# Antibody side chains against small, acid-soluble spore protein I

The target was small, acid-soluble spore protein I from Bacillales: MDLNLRHAIMQNVANNTKEQLEDTIEDAIQRGEEKYLPGLGVLFEAIWNHASEQQKDEMLATLEQAVKQQA

The starting antibody Fv had a heavy chain (HC) and a light chain (LC), each numbered sequentially as shown: VH: QVQLVQSGAEVKKPGASVKVSCKASGYDITSYYLNWMRQAPGQGLEWMGWILQLRGWIKYADKFQGRVTFTLDTSISTAYMELSRLRSDDTAVYYCARGPKSEFQAGDYWGQGTLVTVSS VL: DVVMTQSPLSLPVTLGQPASISCRSSQSVLDLIGDTKLHWYLQKPGQSPQLLIYKVSNRASGVPDRFSGSGSGTDFTLKISRVEAEDVGVYYCMQSNYHPYTFGQGTKLEIK

Structure prediction before any mutation:
């Protein structure tokens, strides 16, 4: 993913409150369209890069559970 | 072909509850957002929330949180909105509206509206 | 809440003349990939609202091409190139990007 896409995605949500970021994430997930997946990836990268070790551990535990539930 | 048919007008006293039905035909009611809106006499539209049955997701506007409940009976393709502890300023026409799955708009097909009058 | 502000609130128009309705949002209503969740509805007298324009400029099925939408950022416009008698009613802009979804106050279009 190039720097222009990362910048564009972050700019689109730059003025979102926490509650608005939830709306944005849920909308992108519910659309189910492939074109939203890179944007969700940019948001996850932003979360990861600002997360503490404890937050990363919690996110990984959740992700591990989700991956195991995939049939 | 898509059609939303709502229950008839109701007159209620303050403190009571009302349950408005919205019967869908021509599509699978569980697979699309169903929005609820209201319109007080002579005023504009106000969004109350939505339900997406397939995912088990419900969103209530904060203003109605704690007083409104959305449910759906899939066997008869009918959605319900129940509003409790009614006040005179809840007098309005209540609408259900389908949101297109891919657009998540607050309604491409609307029910005919249900007038709820709250008076003592 | 995102506040949607319409102007004018009352719009008397001579039959066959153009009309223009403005809508301003209190913040941008972009989704994750930059699609703007701004829509227009028409509520004709005694009827339920009907979708007219979605995502700024896309006409809903069955809507005549004399209706057009435009705008960006927080400023949006609905235009009717030639007003017909059937266009009478109240026009609402609406955003569906952030909860709660919010409508403008409405613009009542009348033939003078």
């Amino acid at each position: 993913m190039d720097l222009n896409l990362r910048h564009a995605i972050m700019q689109n949500v730059a003025n979102n409150t926490k509650e608005q970021l939830e709306d944005t994430i849920e909308d992108a997930i519910q659309r189910g369209e492939e074109k939203y997946l890179p944007g969700l990836g940019v948001l996850f990268e932003a979360i990861w890069n600002h997360a503490s070790e404890q937050q990363k551990d919690e996110m990984l535990a959740t992700l591990e559970q989700a991956v195991k539930q995939q049939a | 072909q898509v059609q939303l048919v709502q229950s008839g007008a109701e007159v209620k006293k303050p403190g009571a509850s009302v349950k408005v039905s919205c019967k869908a035909s021509g599509y699978d009611i569980t697979s699309y957002y169903l929005n609820w809106m209201r319109q007080a006499p002579g005023q504009g539209l106000e969004w109350m929330g939505w339900i997406l049955q397939l995912r088990g997701w419900i969103k209530y506007a904060d203003k109605f949180q704690g007083r409104v409940t959305f449910t759906l009976d899939t066997s008869i393709s009918t959605a319900y909105m129940e509003l409790s502890r009614l006040r005179s300023d809840d007098t309005a026409v209540y609408y259900c509206a389908r949101g297109p799955k891919s657009e998540f708009q607050a309604g491409d097909y609307w029910g005919q509206g249900t007038l709820v009058t709250v008076s003592s | 809440d995102v506040v949607m502000t319409q102007s004018p609130l009352s719009l008397p128009v001579t039959l066959g003349q153009p009309a223009s309705i403005s809508c301003r949002s209190s913040q941008s209503v972009l989704d994750l990939i930059g699609d703007t969740k701004l829509h227009w509805y028409l509520q004709k007298p005694g009827q339920s609202p009907q979708l007219l324009i979605y995502k700024v400029s896309n006409r809903a099925s069955g809507v005549p091409d004399r209706f057009s939408g435009s705008g960006s950022g927080t400023d949006f416009t609905l235009k009717i190139s030639r007003v017909e008698a059937e266009d009478v009613g109240v026009y609402y802009c609406m955003q569906s990007n952030y909860h709660p979804y919010t409508f403008g106050q409405g613009t009542k279009l009348e033939i003078k």

All structures and outcomes described here were computed from predicted models of the binding interface, and none was measured.

## CDR-L3 beside target N16 and Q20

Round 1 made the swap LC Y98F in CDR-L3, which was predicted to be beneficial. The tyrosine had rested against target N16 and Q20 and formed a hydrogen bond to N16. Phenylalanine gave up that bond but kept both packing contacts, and elsewhere HC W50 came against target Q30. This suggested that the ring mattered more than the hydroxyl, whose bond may not have repaid the cost of leaving water. The variant became the running best.

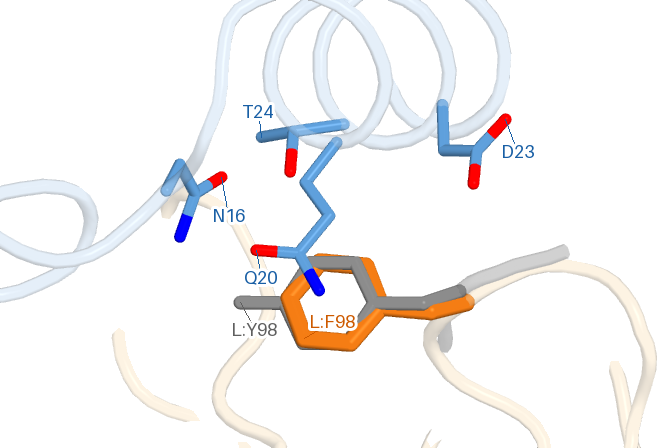
LC Y98F is shown with the old side chain in gray, the new one in orange, and target N16, Q20, D23 and T24 in blue. Dashes in these pictures mark polar contacts in a single prediction; the discussion ignores those that don't recur across predictions.

## The heavy-chain loops around target Q30 and R31

In round 2, HC W57R in CDR-H2 scored about level with the running best. Tryptophan had packed against target Q30, whereas arginine formed a salt bridge with target E26. HC R55 gained contact with target Q30 and a hydrogen bond to the backbone of target I29, while HC W50 lost its contact with Q30. The gains and losses apparently cancelled, and tryptophan stayed.

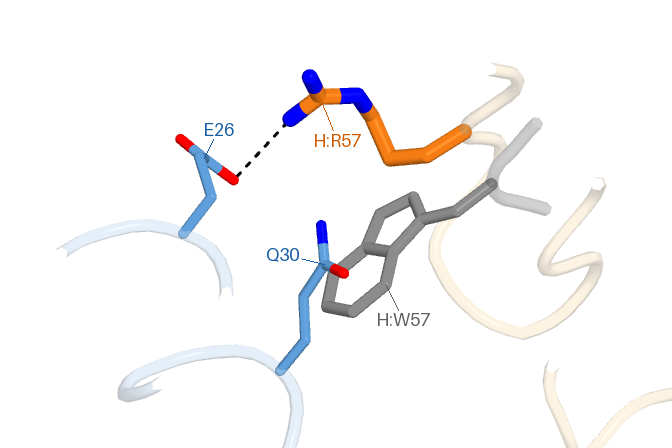
HC W57R is shown with target E26 and Q30.

Round 3 tried HC K101I in CDR-H3, a swap predicted to be neutral. The lysine had made no consistent contact with the target. Isoleucine leaned on target R31, and HC R55 gained a hydrogen bond to the backbone of target Q30. These added contacts brought no clear advantage, and the swap was not kept.

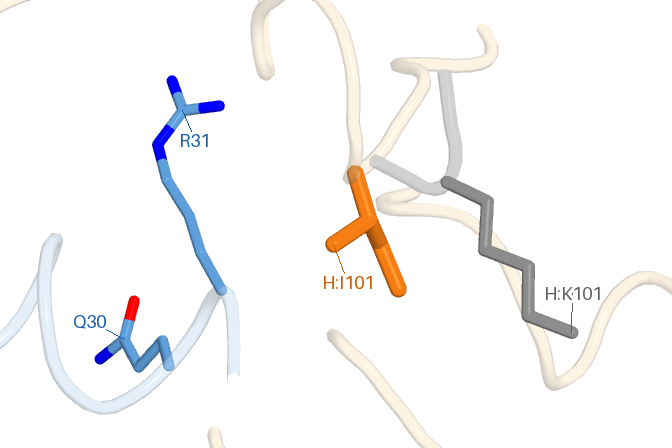
HC K101I is shown with target Q30 and R31.

## CDR-L3 and CDR-H3

LC F98T, in round 4, scored far below the running best. Phenylalanine had lain against target N16 and Q20, but with threonine the antibody could not be placed reliably on the target. A short, branched side chain probably could not cover the surface that the ring had covered.

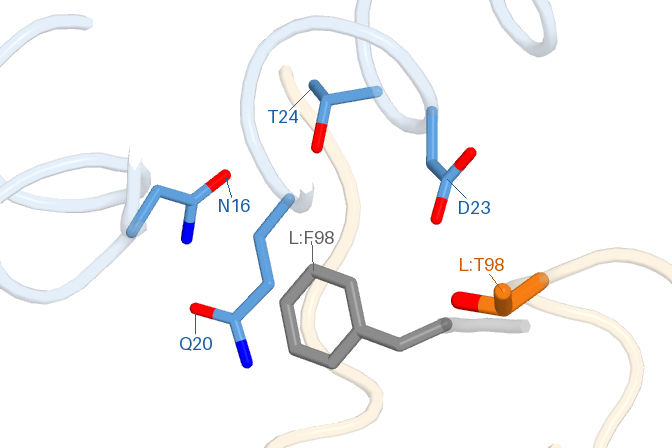
LC F98T is shown with target N16, Q20, D23 and T24.

The swap in round 5, HC S102G in CDR-H3, was predicted to be harmless but no improvement. Serine had made a backbone hydrogen bond to target R31, and glycine preserved it, as one might expect of a bond that needs no side chain. Neighbouring HC E103 added its own backbone bond to the same arginine. The running best kept its serine.

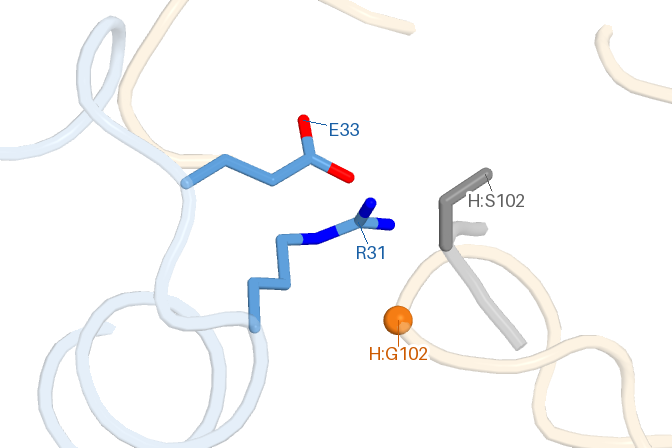
HC S102G is shown with target R31 and E33.

Round 6 combined HC E103L in CDR-H3 with LC H99Y in CDR-L3, and the pair was predicted to be strongly deleterious. HC E103 had only grazed target R31. LC H99 had been more closely engaged, packing against target D23 and hydrogen bonding to it through both backbone and side chain. The variant gave no trustworthy binding geometry. A bulkier tyrosine might have disrupted the fit around target D23, but neither swap was tested alone.

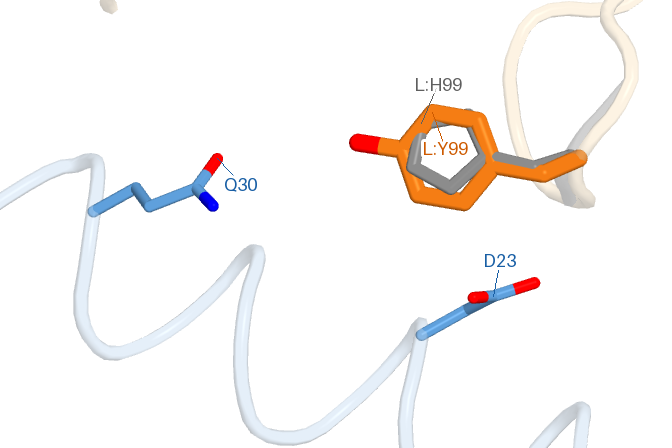
LC H99Y is shown with target D23 and Q30, with the variant laid onto the earlier design's pose.

## CDR-L1 and CDR-H1 against the target helices

In round 7, LC L32F in CDR-L1 was predicted to be very harmful. Leucine had nestled among target I9, T24, A28, Y36, G39, L40 and L43, with a backbone hydrogen bond to target N12. These helical residues formed a largely nonpolar pocket. With phenylalanine, the arrangement of the complex became uncertain. Since both side chains are hydrophobic, the likely problem was the size and rigid shape of the ring.

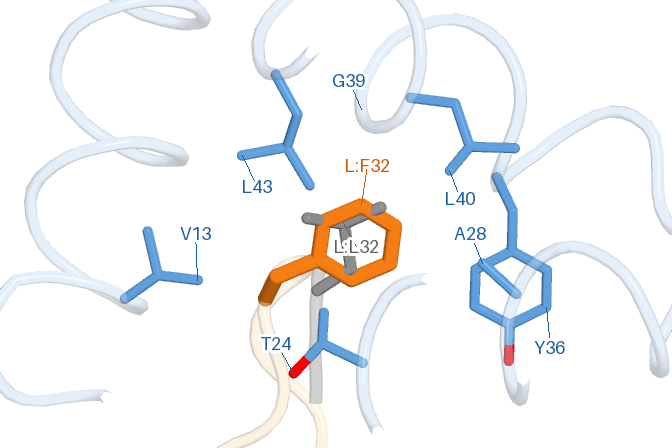
LC L32F is shown with target V13, T24, A28, Y36, G39, L40 and L43.

Round 8 paired HC Y33S in CDR-H1 with LC D31Y in CDR-L1 and scored far below the running best. HC Y33 had packed against target Q30 and hydrogen bonded to it, and LC D31 had done the same with target Y36. The aspartate had also sat near the like charge of target D27, yet any relief from removing it was outweighed, and no dependable pose emerged. Lost hydrogen bonds or crowding beside LC L32 could have contributed, though the two swaps could not be judged separately.

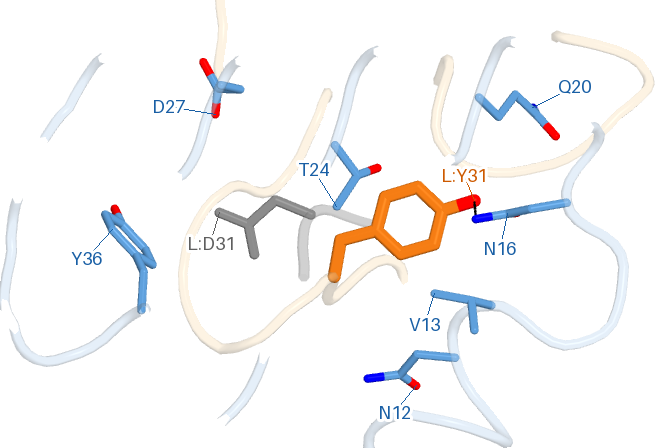
LC D31Y is shown with target N12, V13, N16, Q20, T24, D27 and Y36.

## The light-chain loops around target D23 and T24

LC N97Q in CDR-L3, the swap of round 9, scored above the running best. Asparagine had scarcely reached target D23, while glutamine formed a hydrogen bond to target T24. Both carry an amide, so the extra methylene group probably supplied the reach needed for that bond. The running best now carried LC Y98F and LC N97Q.

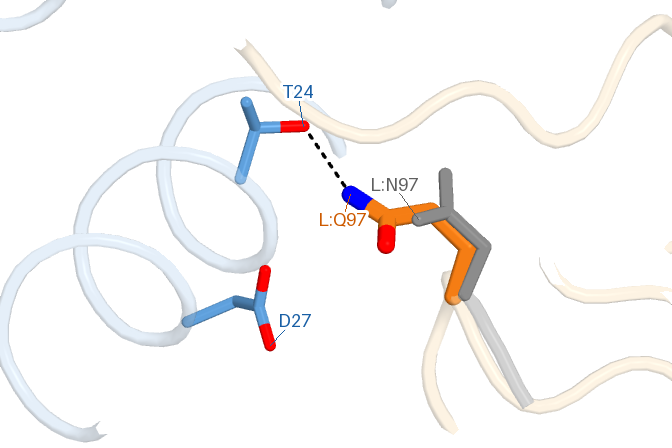
LC N97Q is shown with target T24 and D27.

Round 10 brought together HC K59S in CDR-H2 and LC F98S, a combination predicted to be highly deleterious. HC K59 had no stable target partner at this stage, whereas LC F98 lay against target N16, Q20 and D23. The variant could not be positioned with confidence. The resemblance to round 4 made the missing ring a plausible cause, without excluding a part for the lysine swap.

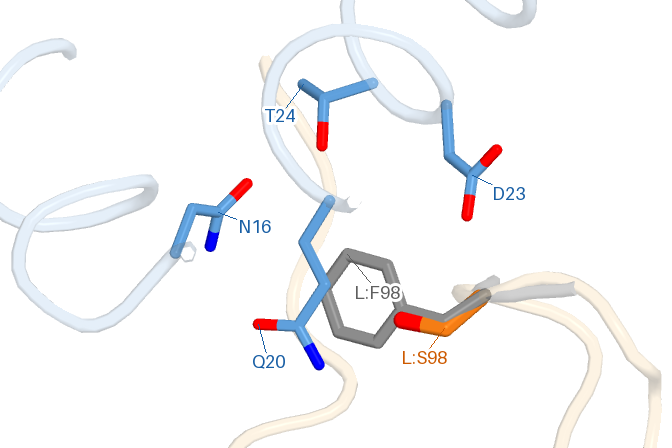
LC F98S is shown with target N16, Q20, D23 and T24, with the variant laid onto the earlier design's pose.

With LC L32E in round 11, the design scored far below the running best. Leucine had still occupied the pocket lined by target I9, A28, L40, L43 and their neighbours, and glutamate left no reliable model of the complex. Burying a carboxylate among nonpolar groups is generally costly. Together with round 7, this suggested that the pocket required both hydrophobic character and a suitable shape.

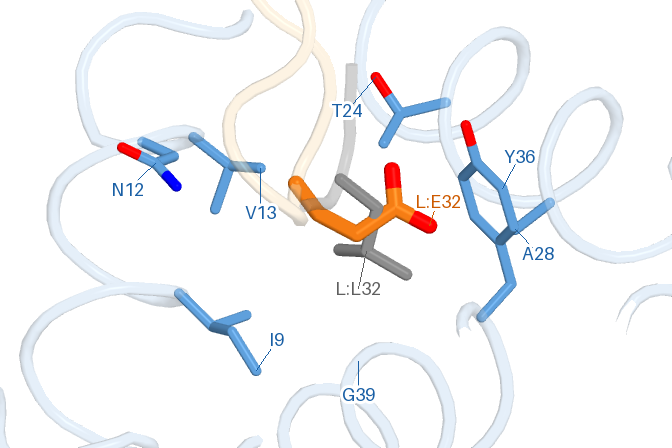
LC L32E is shown with target I9, N12, V13, T24, A28, Y36 and G39.

Round 12 tested LC F98H, which was predicted to be harmful. Histidine kept the packing against target Q20 and D23 and added a hydrogen bond to D23, but it lost the contact with target N16. HC E103 also gained a backbone bond to target R31. The smaller, more polar ring seemed to be only a partial substitute despite the new bonds, and phenylalanine stayed.

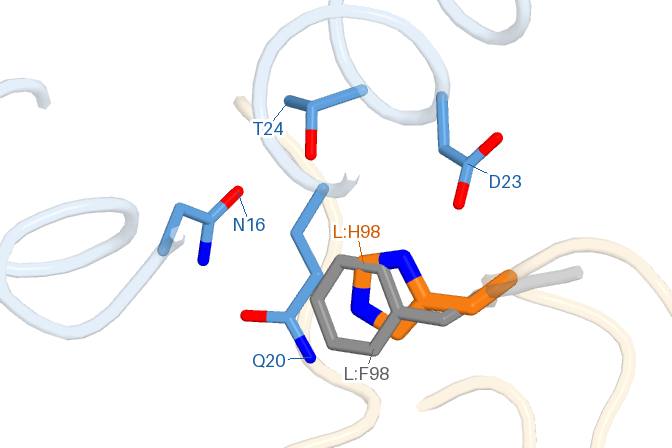
LC F98H is shown with target N16, Q20, D23 and T24.

## CDR-H1 and CDR-H3 beside target Q30 and R31

Round 13 applied HC K101I to the running best that now included LC Q97, and it was again predicted to be neutral. Isoleucine touched target R31, where lysine had held no lasting contact, and this time HC R55 bonded to the backbone of target I29. In both backgrounds, then, the added packing appeared to be worth little. The swap was not carried forward.

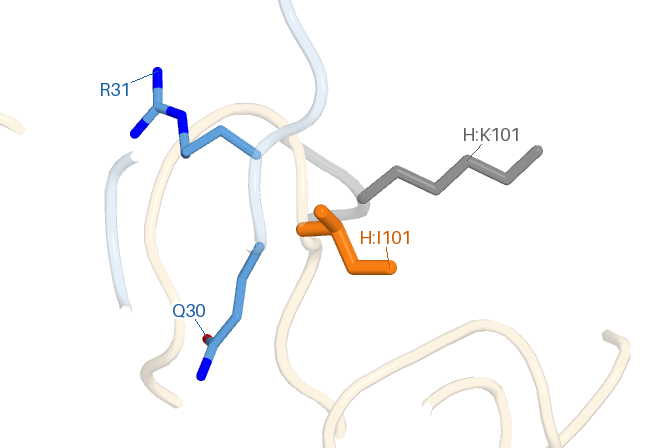
HC K101I is shown with target Q30 and R31.

In round 14, HC Y33L in CDR-H1 and HC F104K in CDR-H3 were together predicted to be helpful. In the running best, HC Y33 had only brushed target Q30, and HC F104 had only brushed target R31. The new leucine packed against Q30, the lysine found no regular partner, and HC S102 lost its backbone bond to R31. A closer fit by leucine might have helped, as might replacing a little-used aromatic ring with a side chain suited to water, but neither swap was isolated. Both joined the running best.

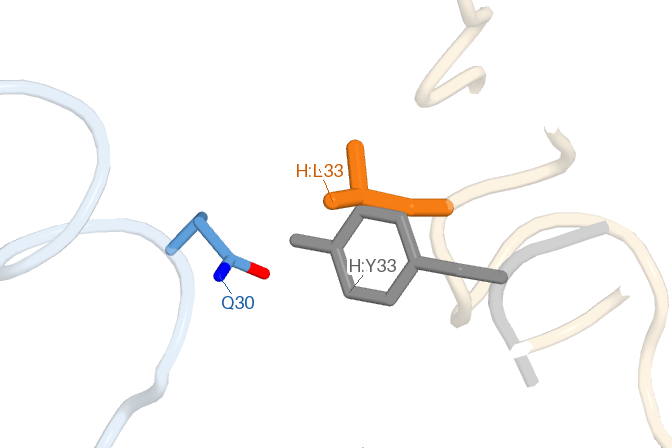
HC Y33L is shown with target Q30.

## CDR-L3 along target Q20 to T24

Round 15 introduced LC F98R, which scored below the running best. In place of phenylalanine's contacts with target N16 and Q20, arginine lay along target Q20 and D23 and hydrogen bonded to target T24 and the Q20 backbone. Elsewhere, LC L30 met target N12 and LC Q97 met target D27, but LC L32 lost its packing against target Y36, as did LC H99 against target D23. The new bonds apparently did not compensate for leaving target N16 and disturbing the neighbouring contacts.

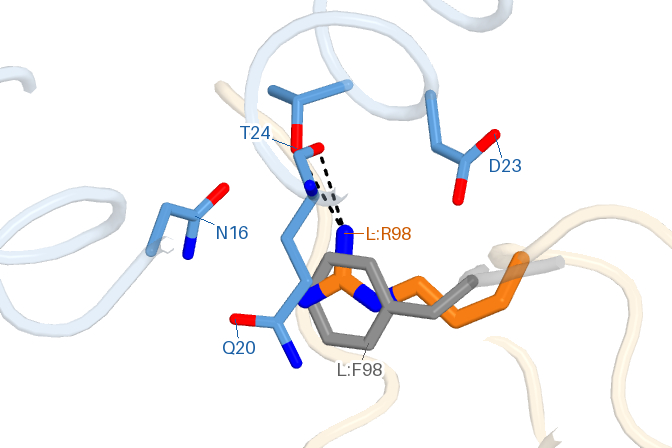
LC F98R is shown with target N16, Q20, D23 and T24.

LC F98N, in round 16, was predicted to be strongly deleterious. Where the ring had packed against target N16 and Q20, asparagine made only glancing contact with target Q20 and D23. LC L30 gained contact with target N12, but LC Q27 lost its hydrogen bond to target Q20, and LC L32 no longer packed against target Y36. As with threonine, a small polar side chain seemed unable to fill this space.

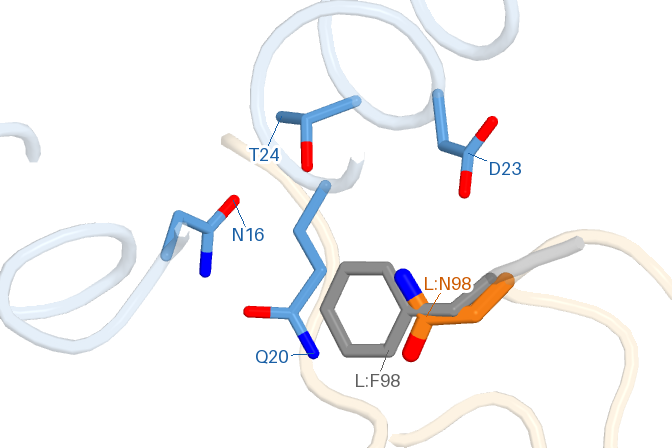
LC F98N is shown with target N16, Q20, D23 and T24.

Round 17 combined HC E103Y with LC F98L, and the variant scored far below the running best. HC E103 had by now formed a salt bridge with target K35, which tyrosine exchanged for a faint contact with target R31. LC L98 kept the packing against target Q20 but not N16. A new salt bridge between HC K104 and target D27 did not make up the difference. The lost charge pair, the lost ring or both could have been responsible, and neither swap was kept.

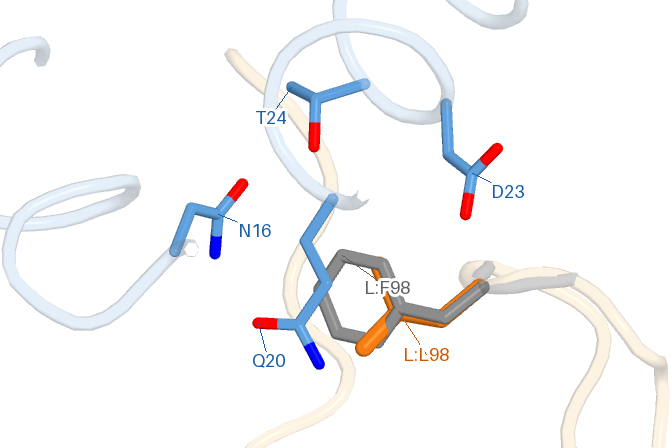
LC F98L is shown with target N16, Q20, D23 and T24.

## The interface as a whole

The best design overall came from round 14 and carried LC Y98F, LC N97Q, HC Y33L and HC F104K. It scored far above the starting design, and its interface was predicted with confidence.

Its sequence was: VH: QVQLVQSGAEVKKPGASVKVSCKASGYDITSYLLNWMRQAPGQGLEWMGWILQLRGWIKYADKFQGRVTFTLDTSISTAYMELSRLRSDDTAVYYCARGPKSEKQAGDYWGQGTLVTVSS VL: DVVMTQSPLSLPVTLGQPASISCRSSQSVLDLIGDTKLHWYLQKPGQSPQLLIYKVSNRASGVPDRFSGSGSGTDFTLKISRVEAEDVGVYYCMQSQFHPYTFGQGTKLEIK

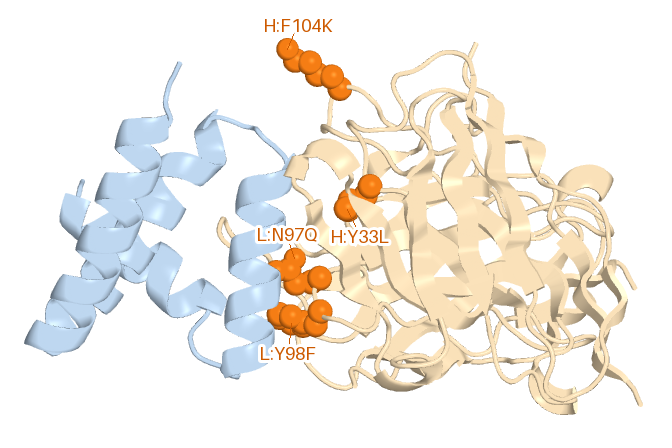
The whole final complex is shown with the target in pale blue, the binder in pale orange, and the side chains that differ from the start as orange spheres.

The predictions favored an interface resting on two light-chain side chains. One was leucine at LC 32, in the nonpolar pocket among the target helices, flanked by LC D31 and LC I33 against target Y36. The other was phenylalanine at LC 98, against target N16 and Q20. A large, flat side chain seemed to suit that position: tyrosine, histidine and arginine fell short of phenylalanine, while threonine and asparagine fell far short. Around these, the favored design placed hydrogen-bonding side chains, with LC Q97 reaching target T24, LC H99 holding target D23 and LC Q27 meeting target Q20.

On the heavy chain, the favored design packed HC L33 and HC W57 against target Q30, although arginine did about as well at HC 57 and the leucine was assessed only alongside HC K104. Its modelled salt bridges joined HC K59 to target E22 and E26, HC E103 to target K35, and LC K37 to target D27, but none was tested alone. The swaps at HC 101 and HC 102 made little difference.

The predictions argued against an aromatic ring or a negative charge at LC 32, against small polar side chains at LC 98, and against trading the packing of LC F98 for extra hydrogen bonds.